Redesigning a nanobody against a Virgibacillus FIMAH domain-containing protein

The target, a FIMAH domain-containing protein from Virgibacillus, possibly one domain of it: MRRNYLLYTITTDDLTEKIAELKNQGEISGDETVRMLTMHLQAVKQFEKQQAAEKVVKHMDGFLQLLKRQYEVGDISEKGYRQMEIEAKSMQQQW

The starting nanobody, numbered sequentially rather than by an antibody scheme: QVQLVESGGGLVQPGRSLRLSCAASGYTISDDILAWYRQAPGKQRELVASIFWYGAATYADSVKGRFTISRDNGKNTVYLQMNSLKPEDTAVYYCNVIARDYWGQGTQVTVSS

The predicted pose of the binder on its target:
């Protein structure tokens, strides 16, 4: 798999750090939501390490679905949702 | 054609147990994250439990210690064992393949004296 023309690489670790930042800023309201999102990214990280691009893309779709649902139930603010969505899609597009 | 079919719901008294099953056809679930959601009348659907392909599981705080999610990849099936049921567990329960956003039709669980 070749990443085309990016100066910086976004990883599952970067997304995990962003979740923690958003929690500290109050944009994600509960530890349960942080735990669910973080465990999901930890699972994707295993495919990231294996260079398994199809599985990374597949399970980042799952992350985006979970993110949307936690936003819909009010656990994530609109600002937090849009920021996470943009970065998650950017990471996914690298693969 | 992908189908998820939940079963095992019913009417039970508080303190009793139920085991829900979700059988998948047309799609092999063996390397997916699977989830159970529930939706009570007038409420939004909420995540109850999830299970990863390697066996790790998550639980909503409201069900932790009472519910257990499990999977049998040979039967292409995910389960939810629900112990010590409470009236607030009354809901339609749905299984879900998170990455593909596939959903079952739901199975009703009613906990009432």
């Amino acid at each position: 798999m070749r990443r085309n023309y990016l100066l910086y690489t976004i990883t599952t670790d970067d997304l995990t750090e962003k979740i923690a930042e958003l929690k500290n800023q109050g944009e994600i309201s509960g530890d349960e939501t942080v735990r669910m999102l973080t465990m999901h990214l930890q699972a994707v990280k295993q495919f990231e390490k294996q260079q398994a691009a199809e599985k990374v893309v597949k399970h980042m779709d799952g992350f985006l679905q979970l993110l949307k649902r936690q936003y819909e139930v009010g656990d994530i603010s609109e600002k937090g949702y849009r920021q996470m969505e943009i970065e998650a899609k950017s990471m996914q597009q690298q693969w | 054609q992908v189908q998820l079919v939940e079963s095992g719901g019913g009417l039970v008294q508080p303190g009793r147990s139920l085991r829900l099953s979700c059988a998948a056809s047309g799609y092999t679930i063996s390397d997916d994250i699977l989830a159970w959601y529930r939706q009570a009348p007038g409420k939004q659907r909420e995540l109850v439990a999830s299970i990863f392909w390697y066996g790790a599981a998550t639980y909503a705080d409201s069900v932790k210690g009472r519910f257990t999610i499990s999977r049998d990849n040979g039967k292409n099936t995910v389960y939810l064992q629900m112990n010590s049921l409470k009236p607030e567990d009354t809901a339609v329960y749905y299984c879900n393949v998170i990455a593909r956003d596939y959903w079952g039709q739901g199975t009703q669980v009613t906990v009432s004296s």

Every structure and every effect on binding described here came from computation, not experiment.

1. We began by changing the binder's aspartate 32 to phenylalanine and phenylalanine 52 to tryptophan. Asp32, in CDR1, had formed a salt bridge with target Lys58, while Phe52, in CDR2, lay against target Met39, His40 and Ala43. Here was the takeaway: predicted binding deteriorated sharply, so the starting sequence remained our working design. No reliable complex emerged. The lost charge or the larger ring could have been responsible.

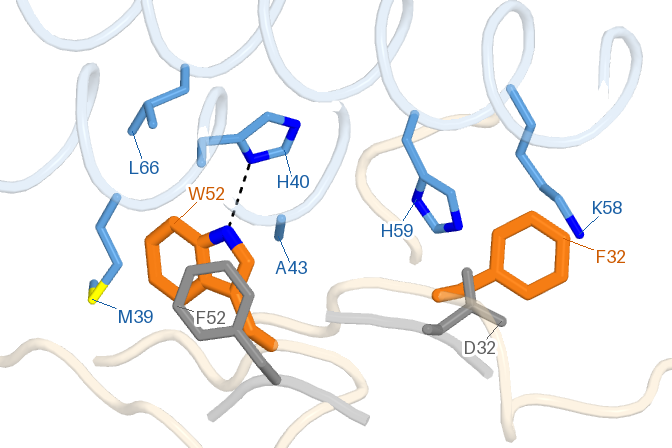
Phenylalanine 52 to tryptophan and aspartate 32 to phenylalanine near target Met39, His40 and Lys58, with old side chains gray, new ones orange and target residues blue. In every panel, a dashed line is a polar contact in that particular model; the text counts only contacts that most of the models share.

2. Next came aspartate 31 to glutamate and alanine 56 to glycine. The binder's Asp31 had paired with target Lys55 and made a backbone hydrogen bond to target His59; Ala56 only grazed target Met39. With these replacements, the modelled association seemed to improve, and this became the working design. Both positions kept the same contacts, which left the gain unexplained.

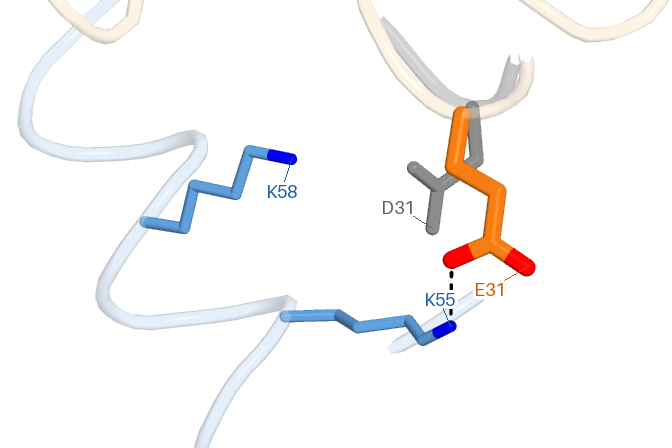
Aspartate 31 to glutamate, with target Lys55 and Lys58.

3. We then changed tyrosine 54 to phenylalanine in CDR2 and alanine 99 to tyrosine in CDR3. Tyr54 had rested on target Ala43 and Gln46, and Ala99 on target Lys58. Predicted binding was far better than that of the working design, and both replacements were carried forward.

Tyr99 lay against the target's His40, His59 and Gly62 and hydrogen-bonded to both histidines, while Phe54 covered its Met39 and Ala43. Binder Glu31 took over the salt bridge to target Lys58 from Asp32, and framework Tyr37 gained target Gln70 and Val73. Tyr99 probably filled space that alanine had left empty, though the two replacements shared the credit.

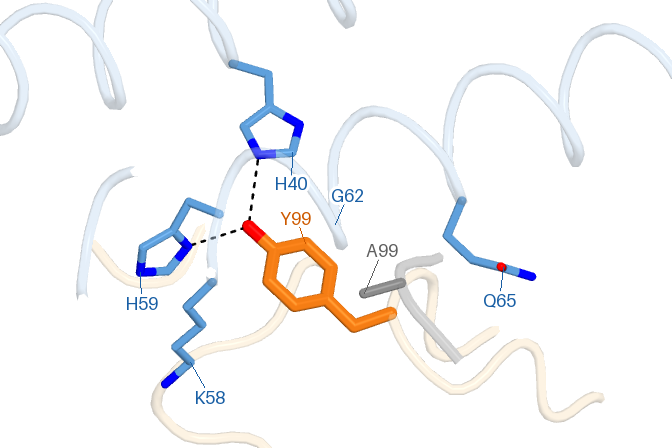
Alanine 99 to tyrosine near target His40, His59 and Gly62, with the old binder laid onto the new pose.

4. In CDR1, we changed glutamate 31 to tyrosine and isoleucine 33 to tyrosine. Glu31 had bridged target Lys55 and Lys58, and Ile33 had touched target His40. The takeaway was a steep fall in predicted binding, and we kept design 3. The binder could not be placed with confidence. Losing the acid beside two lysines may have hurt, as may crowding at position 33.

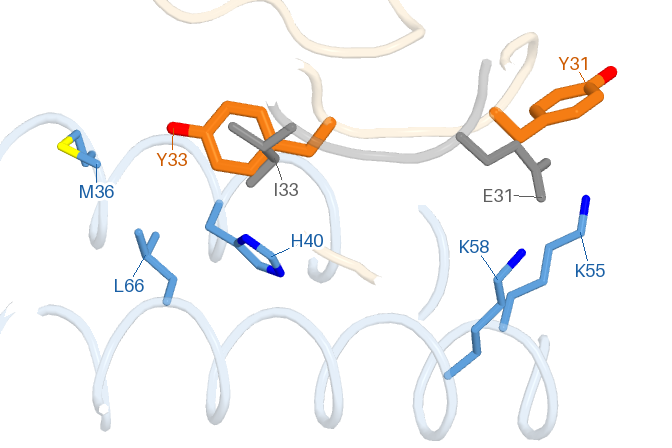
Isoleucine 33 to tyrosine and glutamate 31 to tyrosine, with target His40, Lys55 and Lys58.

5. This design changed serine 50 to asparagine and tyrosine 99 to serine. Ser50 had contacted target Met36, and Tyr99 the target's two histidines and Gly62. The modelled association seemed to weaken greatly, so design 3 stayed. Asn50 hardly reached Met36, and Ser99 merely brushed target Gln65. Serine kept a hydroxyl but presumably lacked the length to deliver it to the histidines.

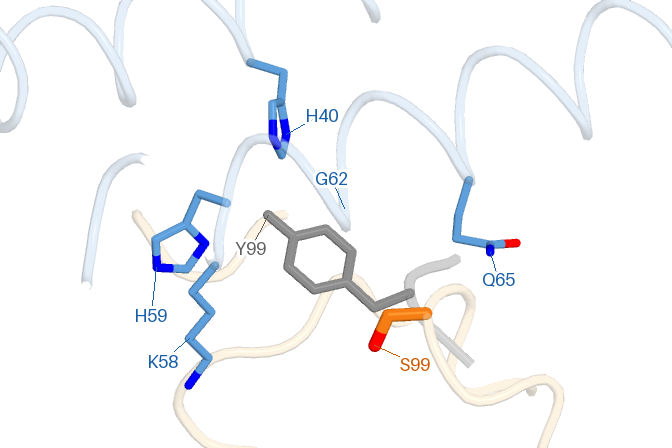
Tyrosine 99 to serine, with target His40, His59, Gly62 and Gln65.

6. Now we changed glutamate 31 to asparagine and tyrosine 99 to valine. The old residues had engaged the target's Lys55 and Lys58, and its His40, His59 and Gly62, respectively. Predicted binding was far below that of the working design, which we retained. There was no trustworthy pose to inspect, but asparagine could not form salt bridges, and valine offered neither ring nor hydroxyl.

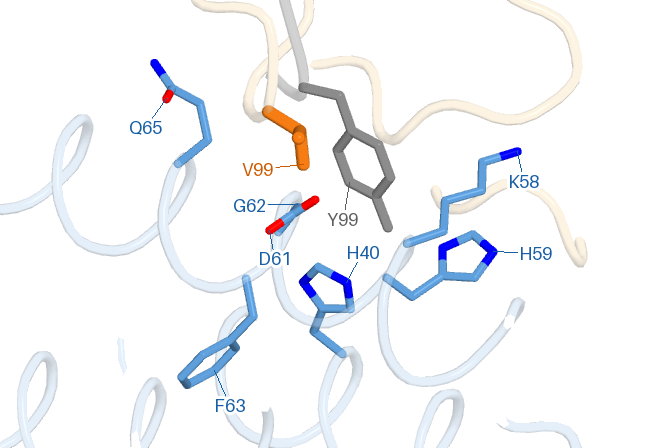
Tyrosine 99 to valine near target His40, His59 and Gly62, with the variant laid onto the earlier pose.

7. We changed threonine 58 to tryptophan and tyrosine 99 to glutamate. Thr58, in CDR2, had sat on target Arg35 and Met39, and Tyr99 against the histidine pair. Our takeaway: predicted binding deteriorated badly, leaving design 3 in place. Trp58 added target Glu32 and Met36. Glu99 touched target Lys58 and kept a hydrogen bond to target His59, but lost His40 and Gly62. Wider contact at position 58 apparently could not make up for the missing tyrosine.

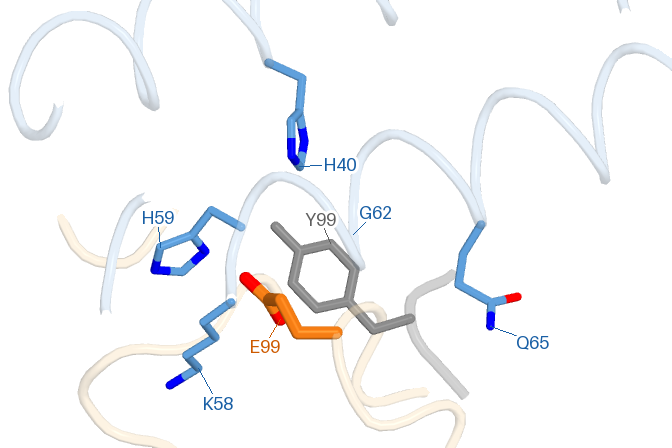
Tyrosine 99 to glutamate, with target His40, Lys58 and His59.

8. Within CDR3, we changed isoleucine 98 to serine and tyrosine 99 to phenylalanine. Ile98 had leaned on target Met36 and Leu66, while Tyr99 hydrogen-bonded to target His40 and His59. With this pair, the computed association seemed much weaker, and neither was kept. Phe99 still met the target's His40 and Gly62 but made neither hydrogen bond, and Ser98 only skimmed its Gln65 and Leu66. That suggested a role for the hydroxyl, although the lost hydrophobic contact at position 98 could also explain the drop.

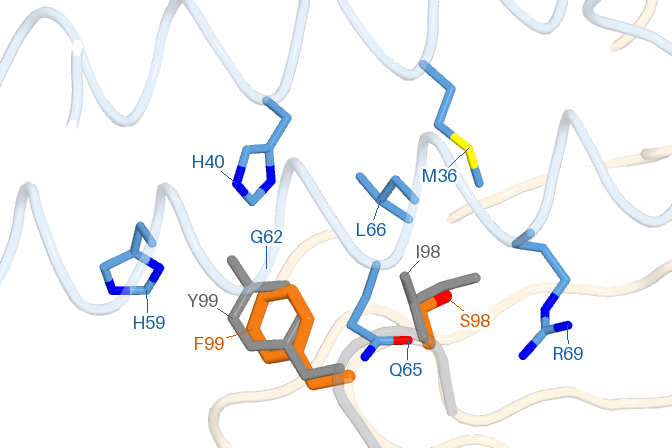
Tyrosine 99 to phenylalanine and isoleucine 98 to serine, with target Met36, His40, His59 and Leu66.

9. Then came glutamate 31 to asparagine with phenylalanine 52 to leucine. Glu31 had paired with the two target lysines, and Phe52 had covered target Met36, Met39 and His40. Binding was predicted to be far worse than in the working design, so we discarded both. No dependable complex formed in the model. Leucine was still hydrophobic, but perhaps this patch needed a flat ring; the missing charge was another candidate.

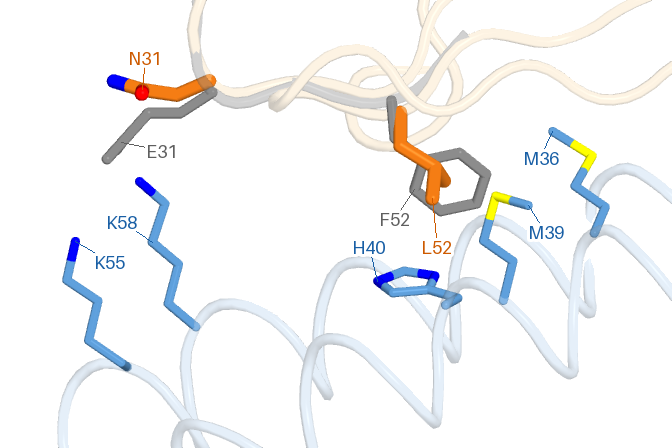
Phenylalanine 52 to leucine and glutamate 31 to asparagine near target Met39, His40 and Lys58, with the variant laid onto the earlier pose.

10. We changed phenylalanine 54 to tyrosine and aspartate 101 to valine. Phe54 had lain on target Met39 and Ala43. Asp101, in CDR3, had formed a salt bridge with target Arg69, though it also sat near the like-charged target Glu72. The takeaway here was a large loss of predicted binding, and design 3 stood. The pose was uncertain. Since earlier designs had accommodated Tyr54, the lost salt bridge was the likelier culprit.

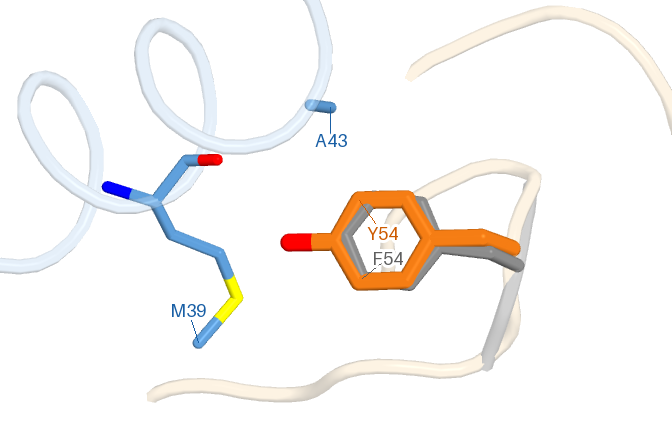
Phenylalanine 54 to tyrosine near target Met39 and Ala43, with the variant laid onto the earlier pose.

11. Here we changed phenylalanine 52 to leucine, tryptophan 53 to valine and tyrosine 99 to valine. All three rings had touched target His40, with Trp53 also reaching target Ala43 and His59. The modelled association seemed to deteriorate severely, and we stayed with design 3. The model found no convincing placement, plausibly because three smaller side chains could not cover the same surface.

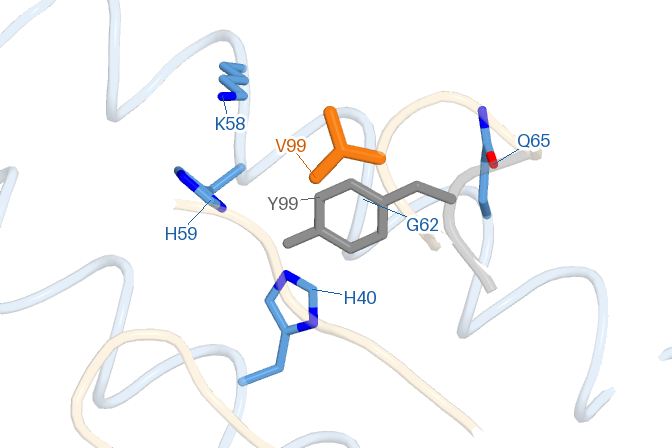
Tyrosine 99 to valine, with target His40, His59 and Gly62.

12. We combined tryptophan 53 to threonine, isoleucine 98 to glycine and tyrosine 99 to valine. Trp53 and Tyr99 had shared the target's histidines, and Ile98 had met its Met36 and Leu66. Expected binding fell far short of the working design's, so nothing was carried forward. Again the complex was unresolved. Much contact surface had been removed, and glycine may have loosened CDR3.

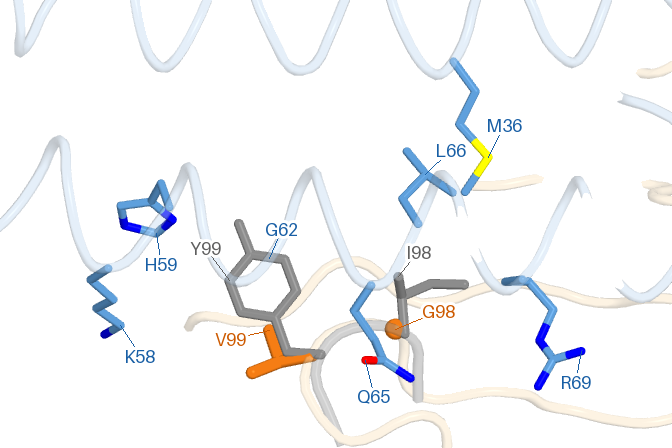
Tyrosine 99 to valine and isoleucine 98 to glycine near target Met36, His59 and Leu66, with the variant laid onto the earlier pose.

13. The next replacements were serine 50 to asparagine, phenylalanine 52 to tyrosine and isoleucine 98 to leucine. Each old residue had touched target Met36; Phe52 also met target Met39 and His40, and Ile98 target Leu66. Here was the takeaway: predicted binding dropped steeply, and design 3 remained. Tyr52 kept only Met39, Asn50 scarcely touched Met36, and Leu98 shifted to target Gln65, Leu66 and Arg69. These modest changes together seemed to spoil the fit around Met36 and His40.

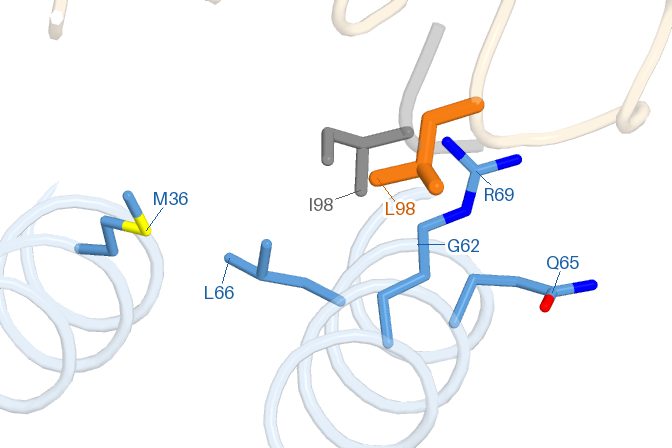
Isoleucine 98 to leucine, with target Met36, Gln65, Leu66 and Arg69.

14. In CDR3, we changed asparagine 96 to glutamate and isoleucine 98 to proline. Asn96 had made only glancing contact with target Arg69, while Ile98 lay on target Met36 and Leu66. The computed association seemed to deteriorate, and we kept design 3. Glu96 did gain a salt bridge to Arg69, but Pro98 retained only Leu66. Proline may have constrained the loop at a cost the new charge pair could not repay.

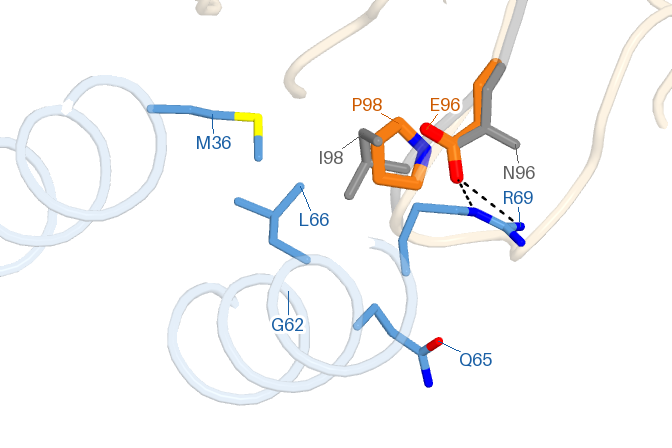
Isoleucine 98 to proline and asparagine 96 to glutamate, with target Met36, Leu66 and Arg69.

15. We changed threonine 58 to tyrosine and tyrosine 99 to serine. Thr58 had contacted target Arg35 and Met39, and Tyr99 target His40, His59 and Gly62. Predicted binding was much poorer than that of the working design, which stayed. Tyr58 added target Met36, but Ser99 touched only target Lys58. As in designs 5 and 7, binder Tyr37 also lost target Gln70 and Val73, suggesting that Tyr99 helped seat the whole nanobody.

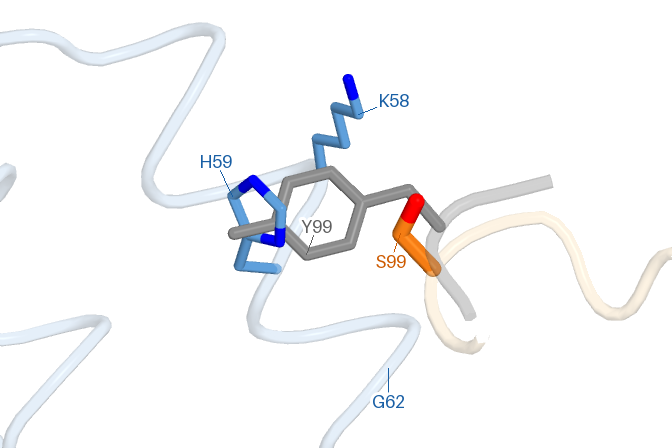
Tyrosine 99 to serine near target Lys58, His59 and Gly62, with the old binder laid onto the new pose.

16. We changed leucine 34 to valine, alanine 57 to threonine and threonine 58 to valine. Leu34 had no lasting contact with the target, Ala57 just brushed its Met39, and Thr58 rested on its Arg35 and Met39. The takeaway: predicted binding improved, and this became the working design.

Val58 spread across target Glu32, Arg35, Met36 and Met39, while the other two positions gained nothing directly. Elsewhere, binder Phe52 reached target Leu66 and Asn96 hydrogen-bonded to target Arg69, although Ser50 and Ile98 left Met36. Swapping threonine's hydroxyl for a methyl plausibly suited the methionines, but that replacement was not tested alone.

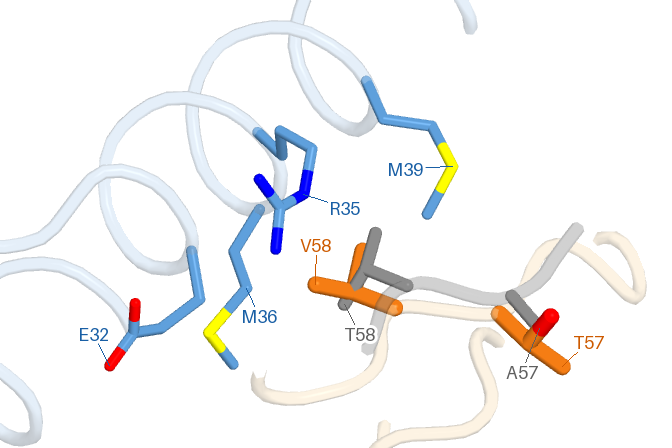
Threonine 58 to valine and alanine 57 to threonine, with target Glu32, Arg35, Met36 and Met39.

17. We then changed glutamate 31 to aspartate and tryptophan 53 to asparagine. Glu31 had paired with target Lys58, and Trp53 had spanned target His40, Ala43, Phe47 and His59. The modelled association seemed to weaken drastically, so design 16 stayed. The binder's Asp31 made no stable contact, and Asn53 only grazed His59. Because aspartate had been tolerated at the start, losing the broad tryptophan ring probably mattered more.

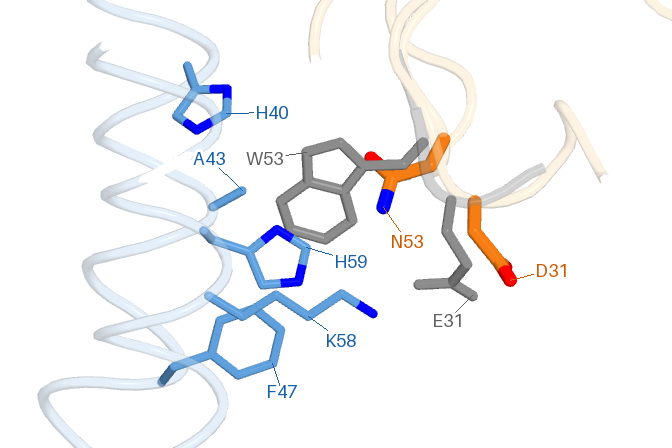
Tryptophan 53 to asparagine and glutamate 31 to aspartate, with target His40, Phe47, Lys58 and His59.

18. In CDR2, we changed phenylalanine 54 to tyrosine and glycine 56 to isoleucine. Phe54 had covered target Met39 and Ala43, and Gly56 had hardly touched Met39. Predicted binding was worse than that of the working design, and neither replacement was kept. Tyr54 hydrogen-bonded to the backbone of Met39 and Ile56 pressed against that residue, but binder Phe52 and Val58 both lost it. The newcomers may have displaced better contacts.

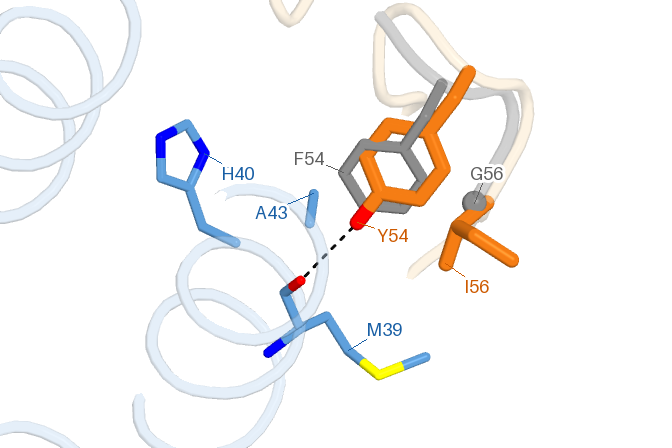
Phenylalanine 54 to tyrosine and glycine 56 to isoleucine, with target Met39, His40 and Ala43.

The best overall was design 16, with a confidently modelled interface and far better predicted binding than the start. It carried Glu31, Val34, Phe54, Gly56, Thr57, Val58 and Tyr99.

Its sequence: QVQLVESGGGLVQPGRSLRLSCAASGYTISEDIVAWYRQAPGKQRELVASIFWFGGTVYADSVKGRFTISRDNGKNTVYLQMNSLKPEDTAVYYCNVIYRDYWGQGTQVTVSS

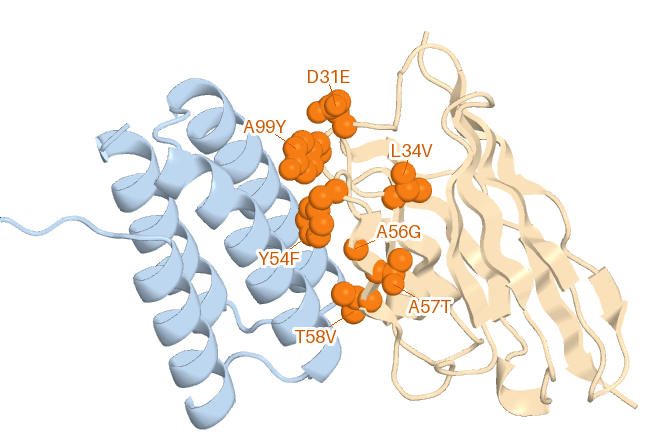
The whole final complex, with the target pale blue, the binder pale orange and side chains that differ from the start as orange spheres.

So what did this helical target want? The predictions favored aromatic rings at the centre: binder Tyr99 against target His40, His59 and Gly62, with its hydroxyl available for hydrogen bonding, alongside Phe52, Trp53 and Phe54 over the target surface from Met36 to Phe47. Around them, they favored branched hydrophobic side chains, with binder Val58 by the target's methionines and Ile98 on its Leu66. At the edges, they favored acids facing basic residues: binder Glu31 with target Lys58, Asp61 with target Arg35, and Asp101 with target Lys68 and Arg69. Framework Tyr37, Leu47 and Trp103 completed the modelled interface.

The predictions argued against shrinking the central rings, replacing Phe52 or Ile98 even with close relatives, neutralizing binder positions 31 or 101, and adding bulk at 56. Because replacements always came in groups, those preferences remained inferences, but an extra contact or salt bridge never rescued a design that disturbed this core.